# Tuning a nanobody against acetolactate synthase

The target is acetolactate synthase from Rhodobacterales, possibly just one domain of it: MAPAPALYATTAVDAIRTPSGLTVTFHDVVTDAPGLGLAYRFRFVAPDLDPAADYVTTEADLVWLCHAFALPRLAEIGPAPDRIMISLADRPVPFGETAPEAVQFFEAYALQGTECVWQGF

The starting nanobody, numbered sequentially rather than by an antibody scheme: EVQLVESGGGLVQAGGSLRLSCVASGILSRYHRYAWYRQPPGNERDWVATIRGGETKTADSVKGRFTVSRDNAKNTLYLQMNSLEPEDTATYYCWDKYYEIWGQGTLVTVSS

Predicted starting complex, target first:
């Protein structure tokens, strides 16, 4: 039985490894302006995402994705946003649909210069 | 389409209690942050309390008097307001942080 090929993934194309060791795949960007100004919502899928995942570790992955993935790609989307939102889900979820079984974590960041700054509770 | 509708506002005397409700059009997510804000007349909108799943956080100005909660079977968020003061007079708004949507608000007036 041959072993599965090793994936020589980079952060740009197929799979991204976060600081906690979580493997995520970029799903899409949703753009909207729901009253707090322009938001770019970078949505990722991580099939191994644990519903009991530690919040501090998960938030560290989210802010890292904001810096490592979202910031370099902002110019491809459009004008500078007022907020960048990063979300992780264990499965694809259509935006705006209820998915009570899907594990989801997300945070919102303000763009301050070249920094993602957490918006709080 | 996700929508939030507040209710339960009204006129109450100081020292009284009210419970506000916020009904979601869909199932409340256990992962979204939902919040209550209030806007006193002539002032900016102020944060009151946030709930995510079973975890809550409450502004110091109302801590011990206001409690946020949820009833998943009814897709409803609550704000229990006790020991009301005239300074609590405001329009109270429900907020879903993930979608960044507001309800239309419910007015609470606390008379002295």
């Amino acid at each position: 039985m041959a072993p599965a090929p090793a994936l020589y993934a980079t952060t740009a194309v197929d799979a991204i490894r976060t600081p906690s060791g979580l493997t995520v795949t970029f799903h899409d960007v949703v753009t909207d302006a729901p009253g707090l100004g322009l938001a770019y919502r970078f949505r990722f899928v991580a099939p191994d995402l644990d519903p009991a995942a530690d919040y501090v570790t998960t938030e560290a992955d989210l802010v890292w994705l904001c810096h490592a993935f979202a910031l370099p790609r902002l110019a491809e989307i459009g004008p500078a946003p007022d907020r960048i939102m990063i979300s992780l889900a264990d499965r694809p979820v259509p935006f705006g649909e209820t998915a009570p079984e899907a594990v989801q974590f997300f945070e919102a960041y303000a763009l301050q210069g070249t920094e993602c700054v957490w918006q709080g509770f | 389409e996700v929508q939030l509708v507040e209710s339960g506002g009204g006129l109450v005397q100081a020292g009284g209690s009210l419970r506000l409700s916020c009904v979601a059009s869909g199932i409340l997510s256990r992962y979204h942050r939902y919040a209550w804000y209030r806007q006193p007349p002539g002032n900016e909108r102020d944060w009151v309390a946030t709930i995510r799943g079973g975890e809550t956080k409450t502004a110091d100005s109302v801590k011990g008097r206001f409690t946020v909660s949820r009833d998943n079977a009814k897709n409803t968020l609550y704000l229990q307001m006790n020991s009301l003061e005239p300074e609590d007079t405001a329009t109270y708004y429900c907020w879903d942080k993930y979608y960044e949507i507001w309800g239309q608000g419910t007015l609470v007036t606390v008379s002295s």

The site on the target includes strands bearing Arg41, Arg83, Phe106 and Glu107, loops around Pro34 and Phe95 to Pro100, and the terminal Phe121. All three nanobody CDR loops touch it. Nothing here was measured: the structures and every effect on binding come from computation.

Each mutant is built on and compared with the template, the best design so far. Substitutions always refer to the nanobody.

## Y99R + E100K

What happens if the tip of CDR3 turns positive? Tyr99 rests on target Phe95 and Gly96, while Glu100 forms salt bridges with target Arg41 and Arg83.

Computed binding goes down sharply, and no reliable pose emerges. Repulsion from those arginines is a likely cause.

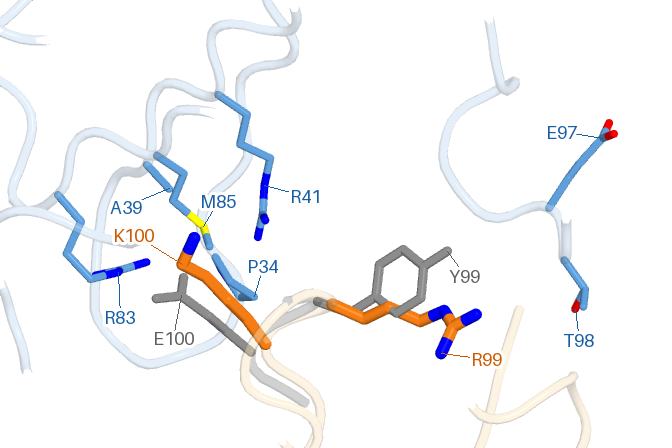
Y99R + E100K laid onto the template's pose near target Arg41 and Arg83, with old side chains gray, new ones orange and target residues blue. Dashes in these pictures mark polar contacts in a single prediction; the text counts only contacts that most of the models share.

## K57R + K97Q + Y99T

How much do two lysines and a tyrosine matter? Lys57 and Lys97 lie against target Phe121, Lys97 also hydrogen-bonds to the target's Gly120 backbone, and Tyr99 covers target Phe95 and Gly96.

The mutant ranks about the same, so the template stays. Arg57 keeps the Phe121 contact, Gln97 moves to target Phe106, and Thr99 only grazes the surface. New packing on Phe121 by the nanobody's Tyr37 and Trp95 may offset the losses.

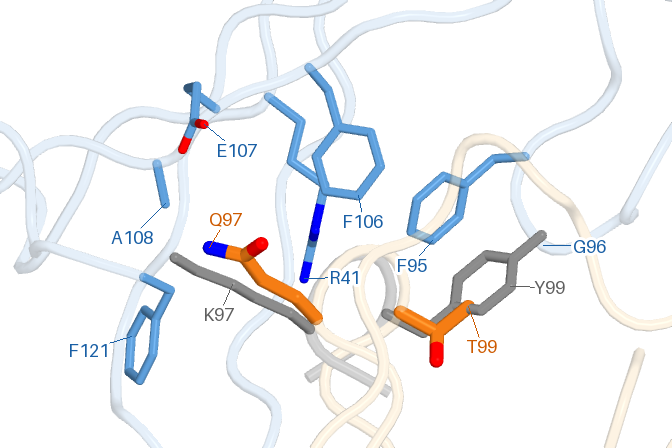
K97Q + Y99T near target Gly96, Phe106 and Phe121.

## R52T + Y98F

Can one side chain shorten and another shed its hydroxyl? Arg52 in CDR2 leans on target Phe105. Tyr98 in CDR3 packs against target Phe95 and Phe106, and its backbone hydrogen-bonds to target Arg41.

The pair is expected to hurt, and its placement is uncertain. Threonine lacks arginine's reach and phenylalanine lacks a polar tip, so either could be responsible.

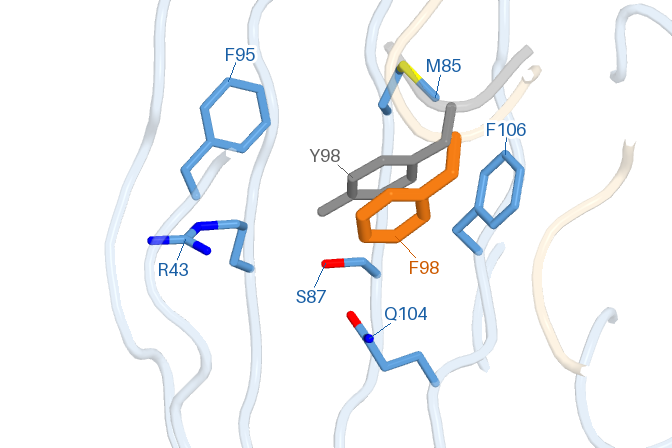
Y98F near target Phe95 and Phe106.

## G26D + I27L

What does the start of CDR1 contribute? Gly26 has no steady contact, and Ile27 sits on target Thr98 and Pro100.

Predicted affinity is essentially unchanged. Leu27 keeps that packing and adds a backbone hydrogen bond to Thr98, which Asp26 merely brushes. This edge seems to accept either hydrophobic isomer.

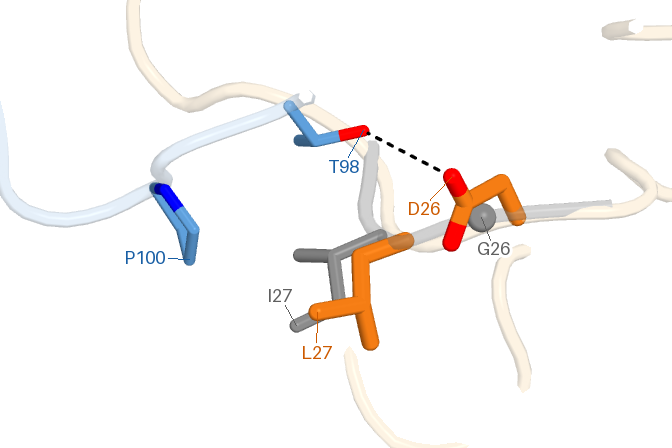
G26D + I27L beside target Thr98 and Pro100.

## Y31F + Y99D + E100D

Would paired aspartates in CDR3 and a phenylalanine in CDR1 suit the site? Tyr31 lies along target Ala102 to Gln104, Tyr99 meets target Phe95 and Gly96, and Glu100 reaches the target's arginines.

This mutant ranks far worse, with no dependable pose. Asp100 may be too short for the salt bridges, and Asp99 puts charge where a ring used to pack. The effect of Phe31 cannot be separated from theirs.

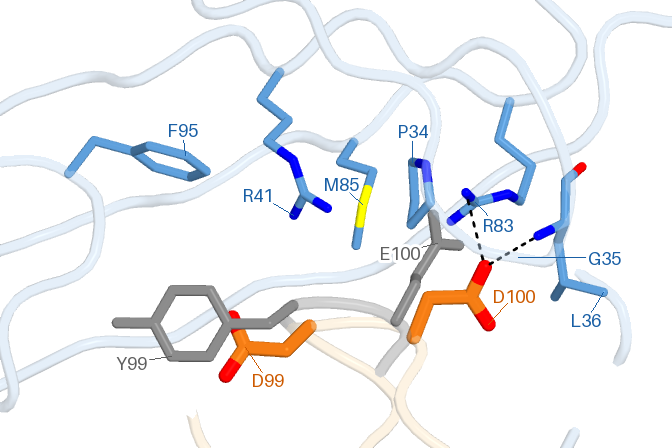
Y99D + E100D near target Arg41, Arg83 and Phe95.

## K97N + Y98W

What if CDR3 shrinks at one position and grows at the next? Lys97 reaches target Gly120 and Phe121, and Tyr98 touches target Arg41, Phe95 and Phe106.

Predicted affinity decreases, and the complex is poorly defined. Asparagine may fall short of lysine's partners, or tryptophan may crowd its neighbours.

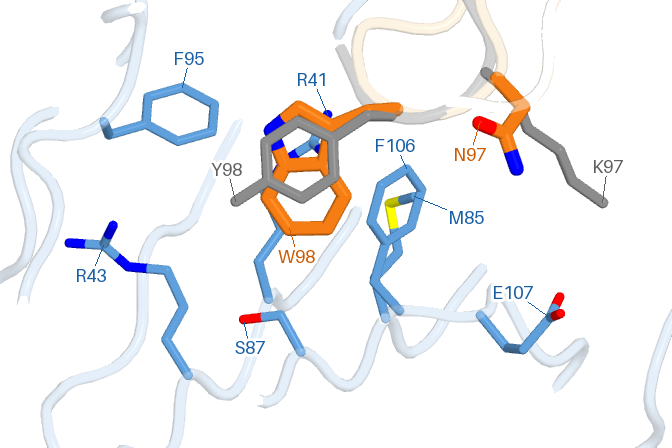
K97N + Y98W near target Arg41, Phe95 and Phe106.

## I27L + E100G

What follows from pairing leucine at 27 with no side chain at 100? Ile27 touches target Thr98 and Pro100. Glu100 packs on target Pro34 and pairs with target Arg41 and Arg83.

Computed binding goes down, without a trustworthy pose. Since Leu27 was tolerated earlier, suspicion falls on glycine, which removes the charge and may loosen the loop.

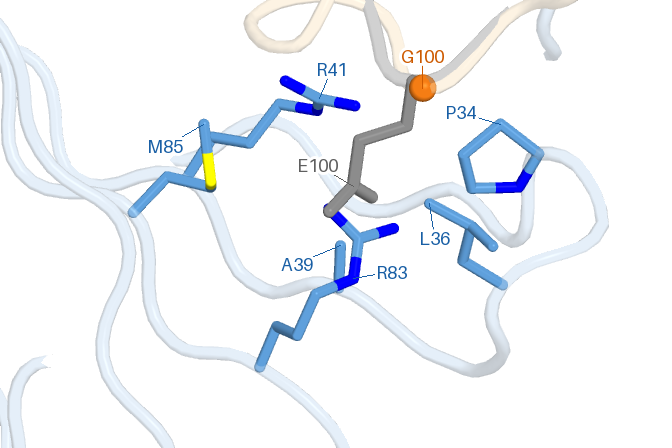
E100G near target Pro34, Arg41 and Arg83.

## R33S + K57R + Y99F

How does the interface respond to a change in every CDR? Arg33 hydrogen-bonds to target Tyr55 and pairs with target Glu107. Lys57 touches target Phe121, and Tyr99 hydrogen-bonds to the target's Gly96 backbone.

Predicted affinity increases, and this mutant becomes the template. Ser33 makes little contact, Arg57 stays on Phe121, and Phe99 lies along target Gly96 to Thr98. The nanobody's His32 gains a hydrogen bond to target Gln104. Removing the bulky arginine may let CDR1 settle differently, but no single substitution can claim the gain.

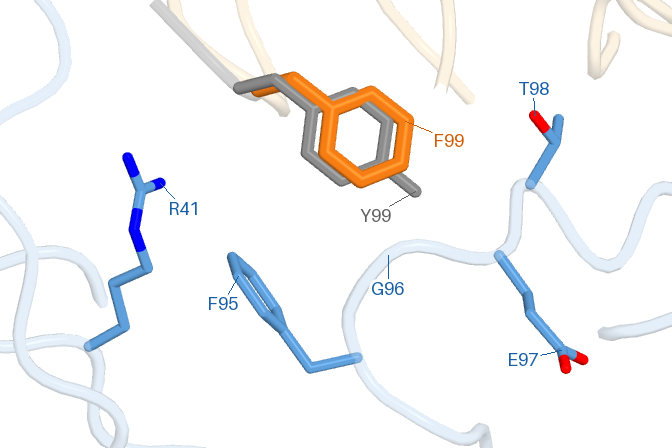
Y99F beside target Gly96, Glu97 and Thr98.

## Y31N + K97Q + F99T

Can neutral polar residues replace two rings and a charge? Tyr31 now touches target Pro51 as well as Ala102 to Gln104. Lys97 pairs with target Glu107, and Phe99 covers target Gly96 to Thr98.

The combination is expected to hurt badly, and no convincing pose remains. Gln97 and Thr99 were tolerated together before, which points toward the lost ring at 31, although the template has since changed.

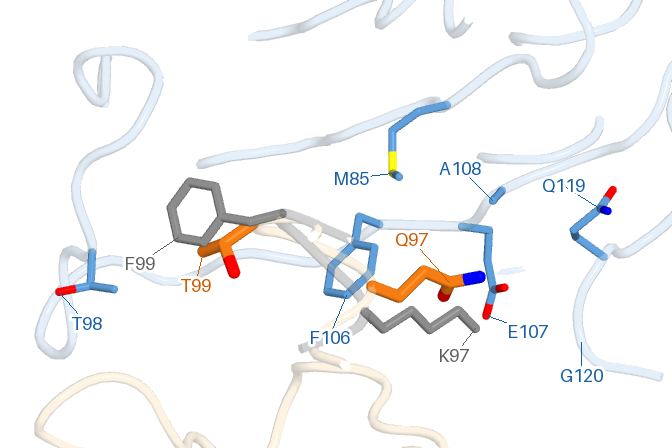
K97Q + F99T near target Thr98, Phe106 and Glu107.

## Y98E + E100S

What if the acid in CDR3 moves from 100 to 98? Tyr98 packs on target Phe106 and binds target Arg41 through its backbone, while Glu100 pairs with target Arg41 and Arg83.

Computed binding holds about level, and the template is kept. In a shifted pose, Glu98 preserves both of tyrosine's contacts, and Ser100 hydrogen-bonds to target Asp32 and Arg41. Those bonds and the relocated charge may compensate for the lost salt bridges.

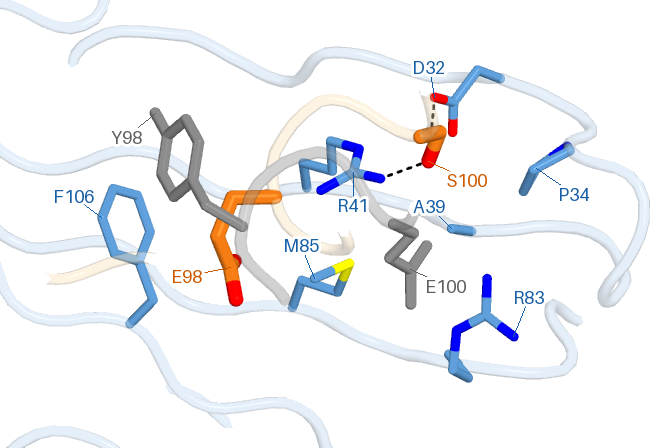
Y98E + E100S near target Asp32, Arg41 and Phe106.

## Y31H + R57E + E100D

What do a smaller ring, a reversed charge and a shorter acid do together? Tyr31 lies along target Ala102 to Gln104, Arg57 rests on target Phe121, and Glu100 pairs with target Arg41 and Arg83.

The mutant ranks worse, and the pose moves. His31 goes to target Ala53, Tyr55 and Phe105, and Glu57 to target Trp118. Asp100 hydrogen-bonds to the target backbone at Gly35 and Leu36 instead of the arginines. These new contacts apparently cannot replace the old ones.

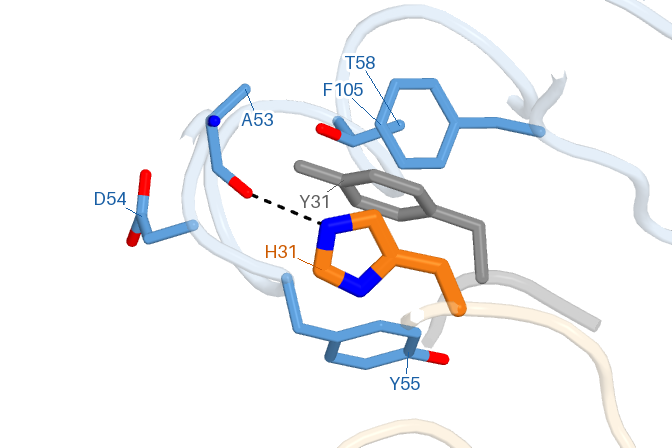
Y31H near target Ala53, Tyr55 and Phe105, with the template laid onto the new pose.

## S33D + R52Y + F99Y

How do an added acid and two tyrosines fare? Ser33 grazes target Phe106. Arg52 packs on target Phe105 and hydrogen-bonds to the target's Gln104 backbone, and Phe99 covers target Gly96 to Thr98.

Predicted affinity decreases steeply. Asp33 lands close to target Glu107, Tyr52 turns to target Phe121, and Tyr99 returns to Phe95 and Gly96. The neighbouring negative charges and the loss of arginine's hydrogen bond are both plausible causes.

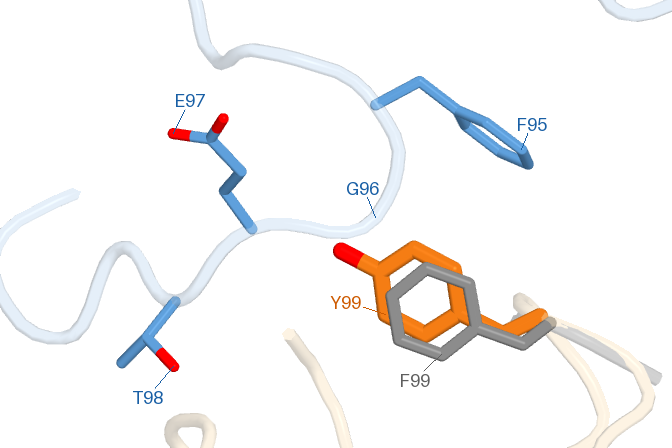
F99Y beside target Phe95 to Thr98.

## Y98E + F99T

Can CDR3 trade both adjacent rings for polar side chains? Tyr98 touches target Arg41 and Phe106, and Phe99 lies along target Gly96 to Thr98.

Computed binding goes up substantially, making this the new template. Glu98 forms a salt bridge with Arg41 while still packing on Phe106, and Thr99 sits on Gly96. This time Glu100 is retained, so both glutamates engage Arg41. That charge pairing is an attractive explanation, though the smaller residue at 99 may also contribute.

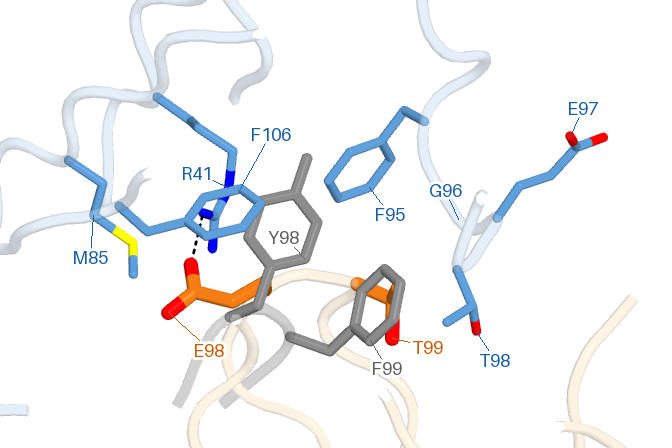
Y98E + F99T near target Arg41, Gly96 and Phe106.

## E55I + K97Q

Are the charged residues facing the target's C-terminus replaceable? Glu55 in CDR2 packs on target Phe121. Lys97 now lies on target Met85, hydrogen-bonds to the target's Gly120 backbone, and binds target Arg41 through its own backbone.

The mutant ranks far worse. Ile55 and Gln97 hardly reach the target, and the nanobody's Arg57 loses a hydrogen bond to the Phe121 backbone. The hold on this end seems to loosen, and the tolerance seen for Gln97 on the starting design may not carry over.

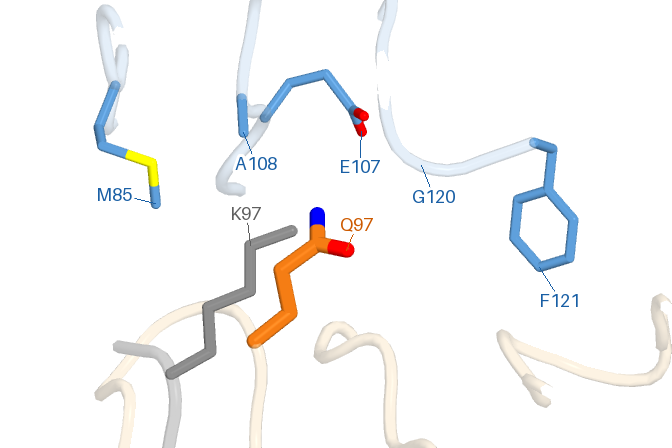
K97Q near target Met85, Glu107 and Gly120.

## Y31N + G54D + E100S

What about smaller residues at 31 and 100, with an acid in CDR2? Tyr31 now packs on target Val103, Gln104 and Phe106, and Gly54 has no regular partner. Glu100 pairs with target Arg41 and touches target Ala33, Pro34 and Phe95.

Computed binding goes down a long way, leaving the pose unresolved. Ser100 was tolerated once, so the missing ring at 31 is a stronger suspect, though the other changes may add to the loss.

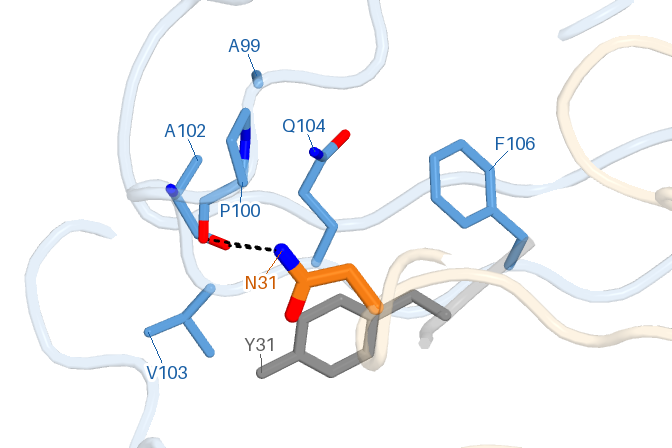
Y31N near target Val103, Gln104 and Phe106.

## Y31R + R52Y

Can a tyrosine and an arginine trade places? Tyr31 covers target Val103, Gln104 and Phe106. Arg52 now pairs with target Glu107, hydrogen-bonds to target Tyr55 and the Phe106 backbone, and touches Phe121.

The swap is expected to hurt severely, and no clear pose is found. Tyrosine cannot form arginine's salt bridge, and arginine probably fits the ring's largely nonpolar patch poorly.

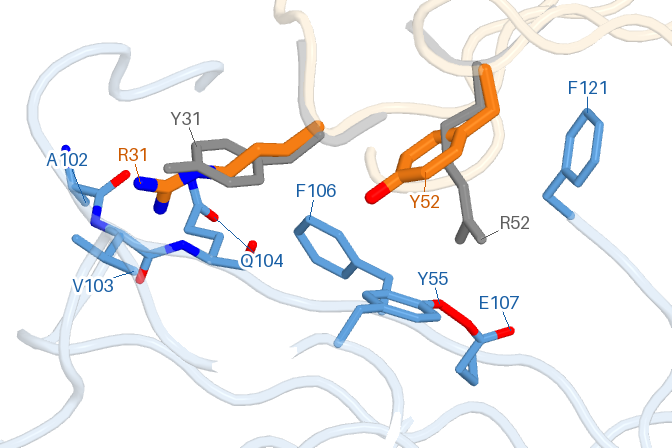
Y31R + R52Y laid onto the template's pose near target Tyr55, Phe106 and Glu107.

## Y31N + K97Q + E100S

Could amides and a hydroxyl serve at these positions? Tyr31 packs around target Val103, Lys97 reaches target Met85 and Gly120, and Glu100 pairs with target Arg41.

Predicted affinity decreases markedly, with no settled pose. Ring packing and a salt bridge are removed together, and lysine's contacts may go too, so the blame cannot be divided.

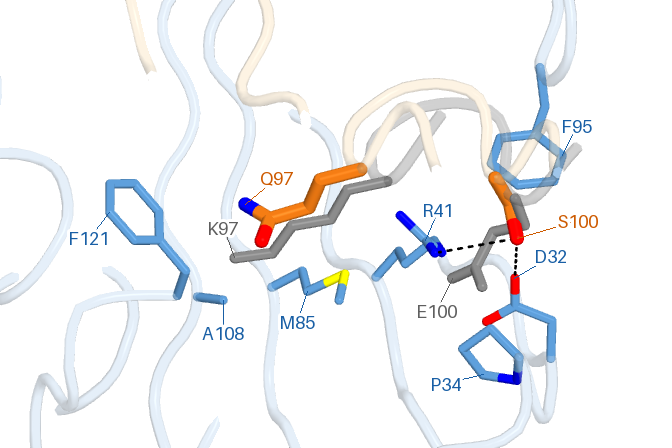
K97Q + E100S near target Arg41, Met85 and Phe121.

## Y31R + E55R

How does the target receive two more arginines? Tyr31 sits on target Val103, Gln104 and Phe106, and Glu55 on target Phe121.

This mutant ranks far worse and cannot be placed with confidence. The ring at 31 is again gone, and Arg55 may repel the nanobody's own Arg52 and Arg57, which also touch Phe121.

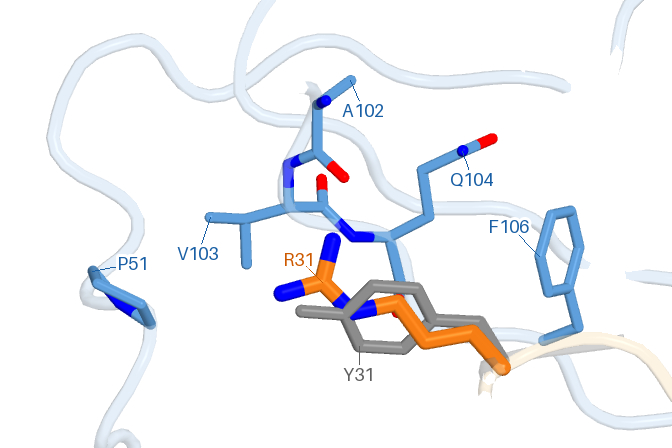
Y31R laid onto the template's pose near target Val103, Gln104 and Phe106.

## S29N + S33Q

Is there room to enlarge two CDR1 serines? Ser29 brushes target Thr98, and Ser33 brushes target Phe121.

Computed binding goes down heavily, and the pose is uncertain. Such faint contacts do not explain the loss. Gln33 might crowd this interface, although the starting design held an arginine there, or Asn29 might alter the loop's shape.

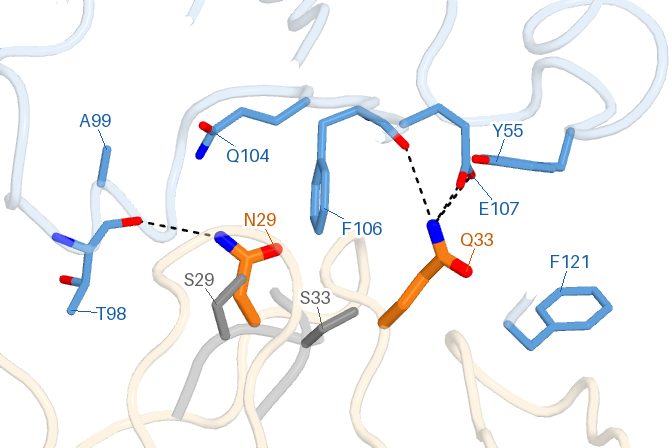
S29N + S33Q near target Thr98, Phe106 and Phe121.

## The final design

The best design carries R33S + K57R + Y98E + Y99T. It ranks far better than the start, and its interface is predicted with confidence: EVQLVESGGGLVQAGGSLRLSCVASGILSRYHSYAWYRQPPGNERDWVATIRGGETRTADSVKGRFTVSRDNAKNTLYLQMNSLEPEDTATYYCWDKETEIWGQGTLVTVSS

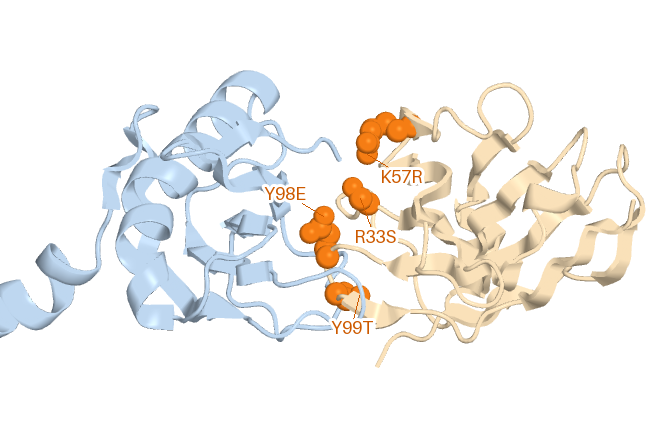
The final complex, with the target pale blue, the nanobody pale orange and side chains that differ from the start as orange spheres.

## What this target wants

The predictions favor negative charge from CDR3 facing target Arg41, supplied by glutamates at 98 and 100, with a small threonine between them against target Gly96. Next to them, they favor a long, basic Lys97 that reaches target Met85 and Gly120.

In CDR1, they favor Tyr31 against target Val103, Gln104 and Phe106, with serine at 33. Every mutant replacing Tyr31 ranks worse, though none changes it alone. Position 27 accepts isoleucine or leucine against target Pro100.

In CDR2, Arg52 supplies the positive charge and hydrogen bonds suited to target Glu107 and Tyr55, while Thr50, Glu55 and Arg57 gather around target Phe121. The nanobody's Tyr37, Trp95 and Trp102 add aromatic packing on target Leu36.

The predictions argue against positive charge at 99 and 100, aspartate or glycine at 100, an acid at 33 beside target Glu107, and giving up Tyr31 or Arg52. Because all substitutions were made in combination, these preferences are inferences, and they can change as the template does.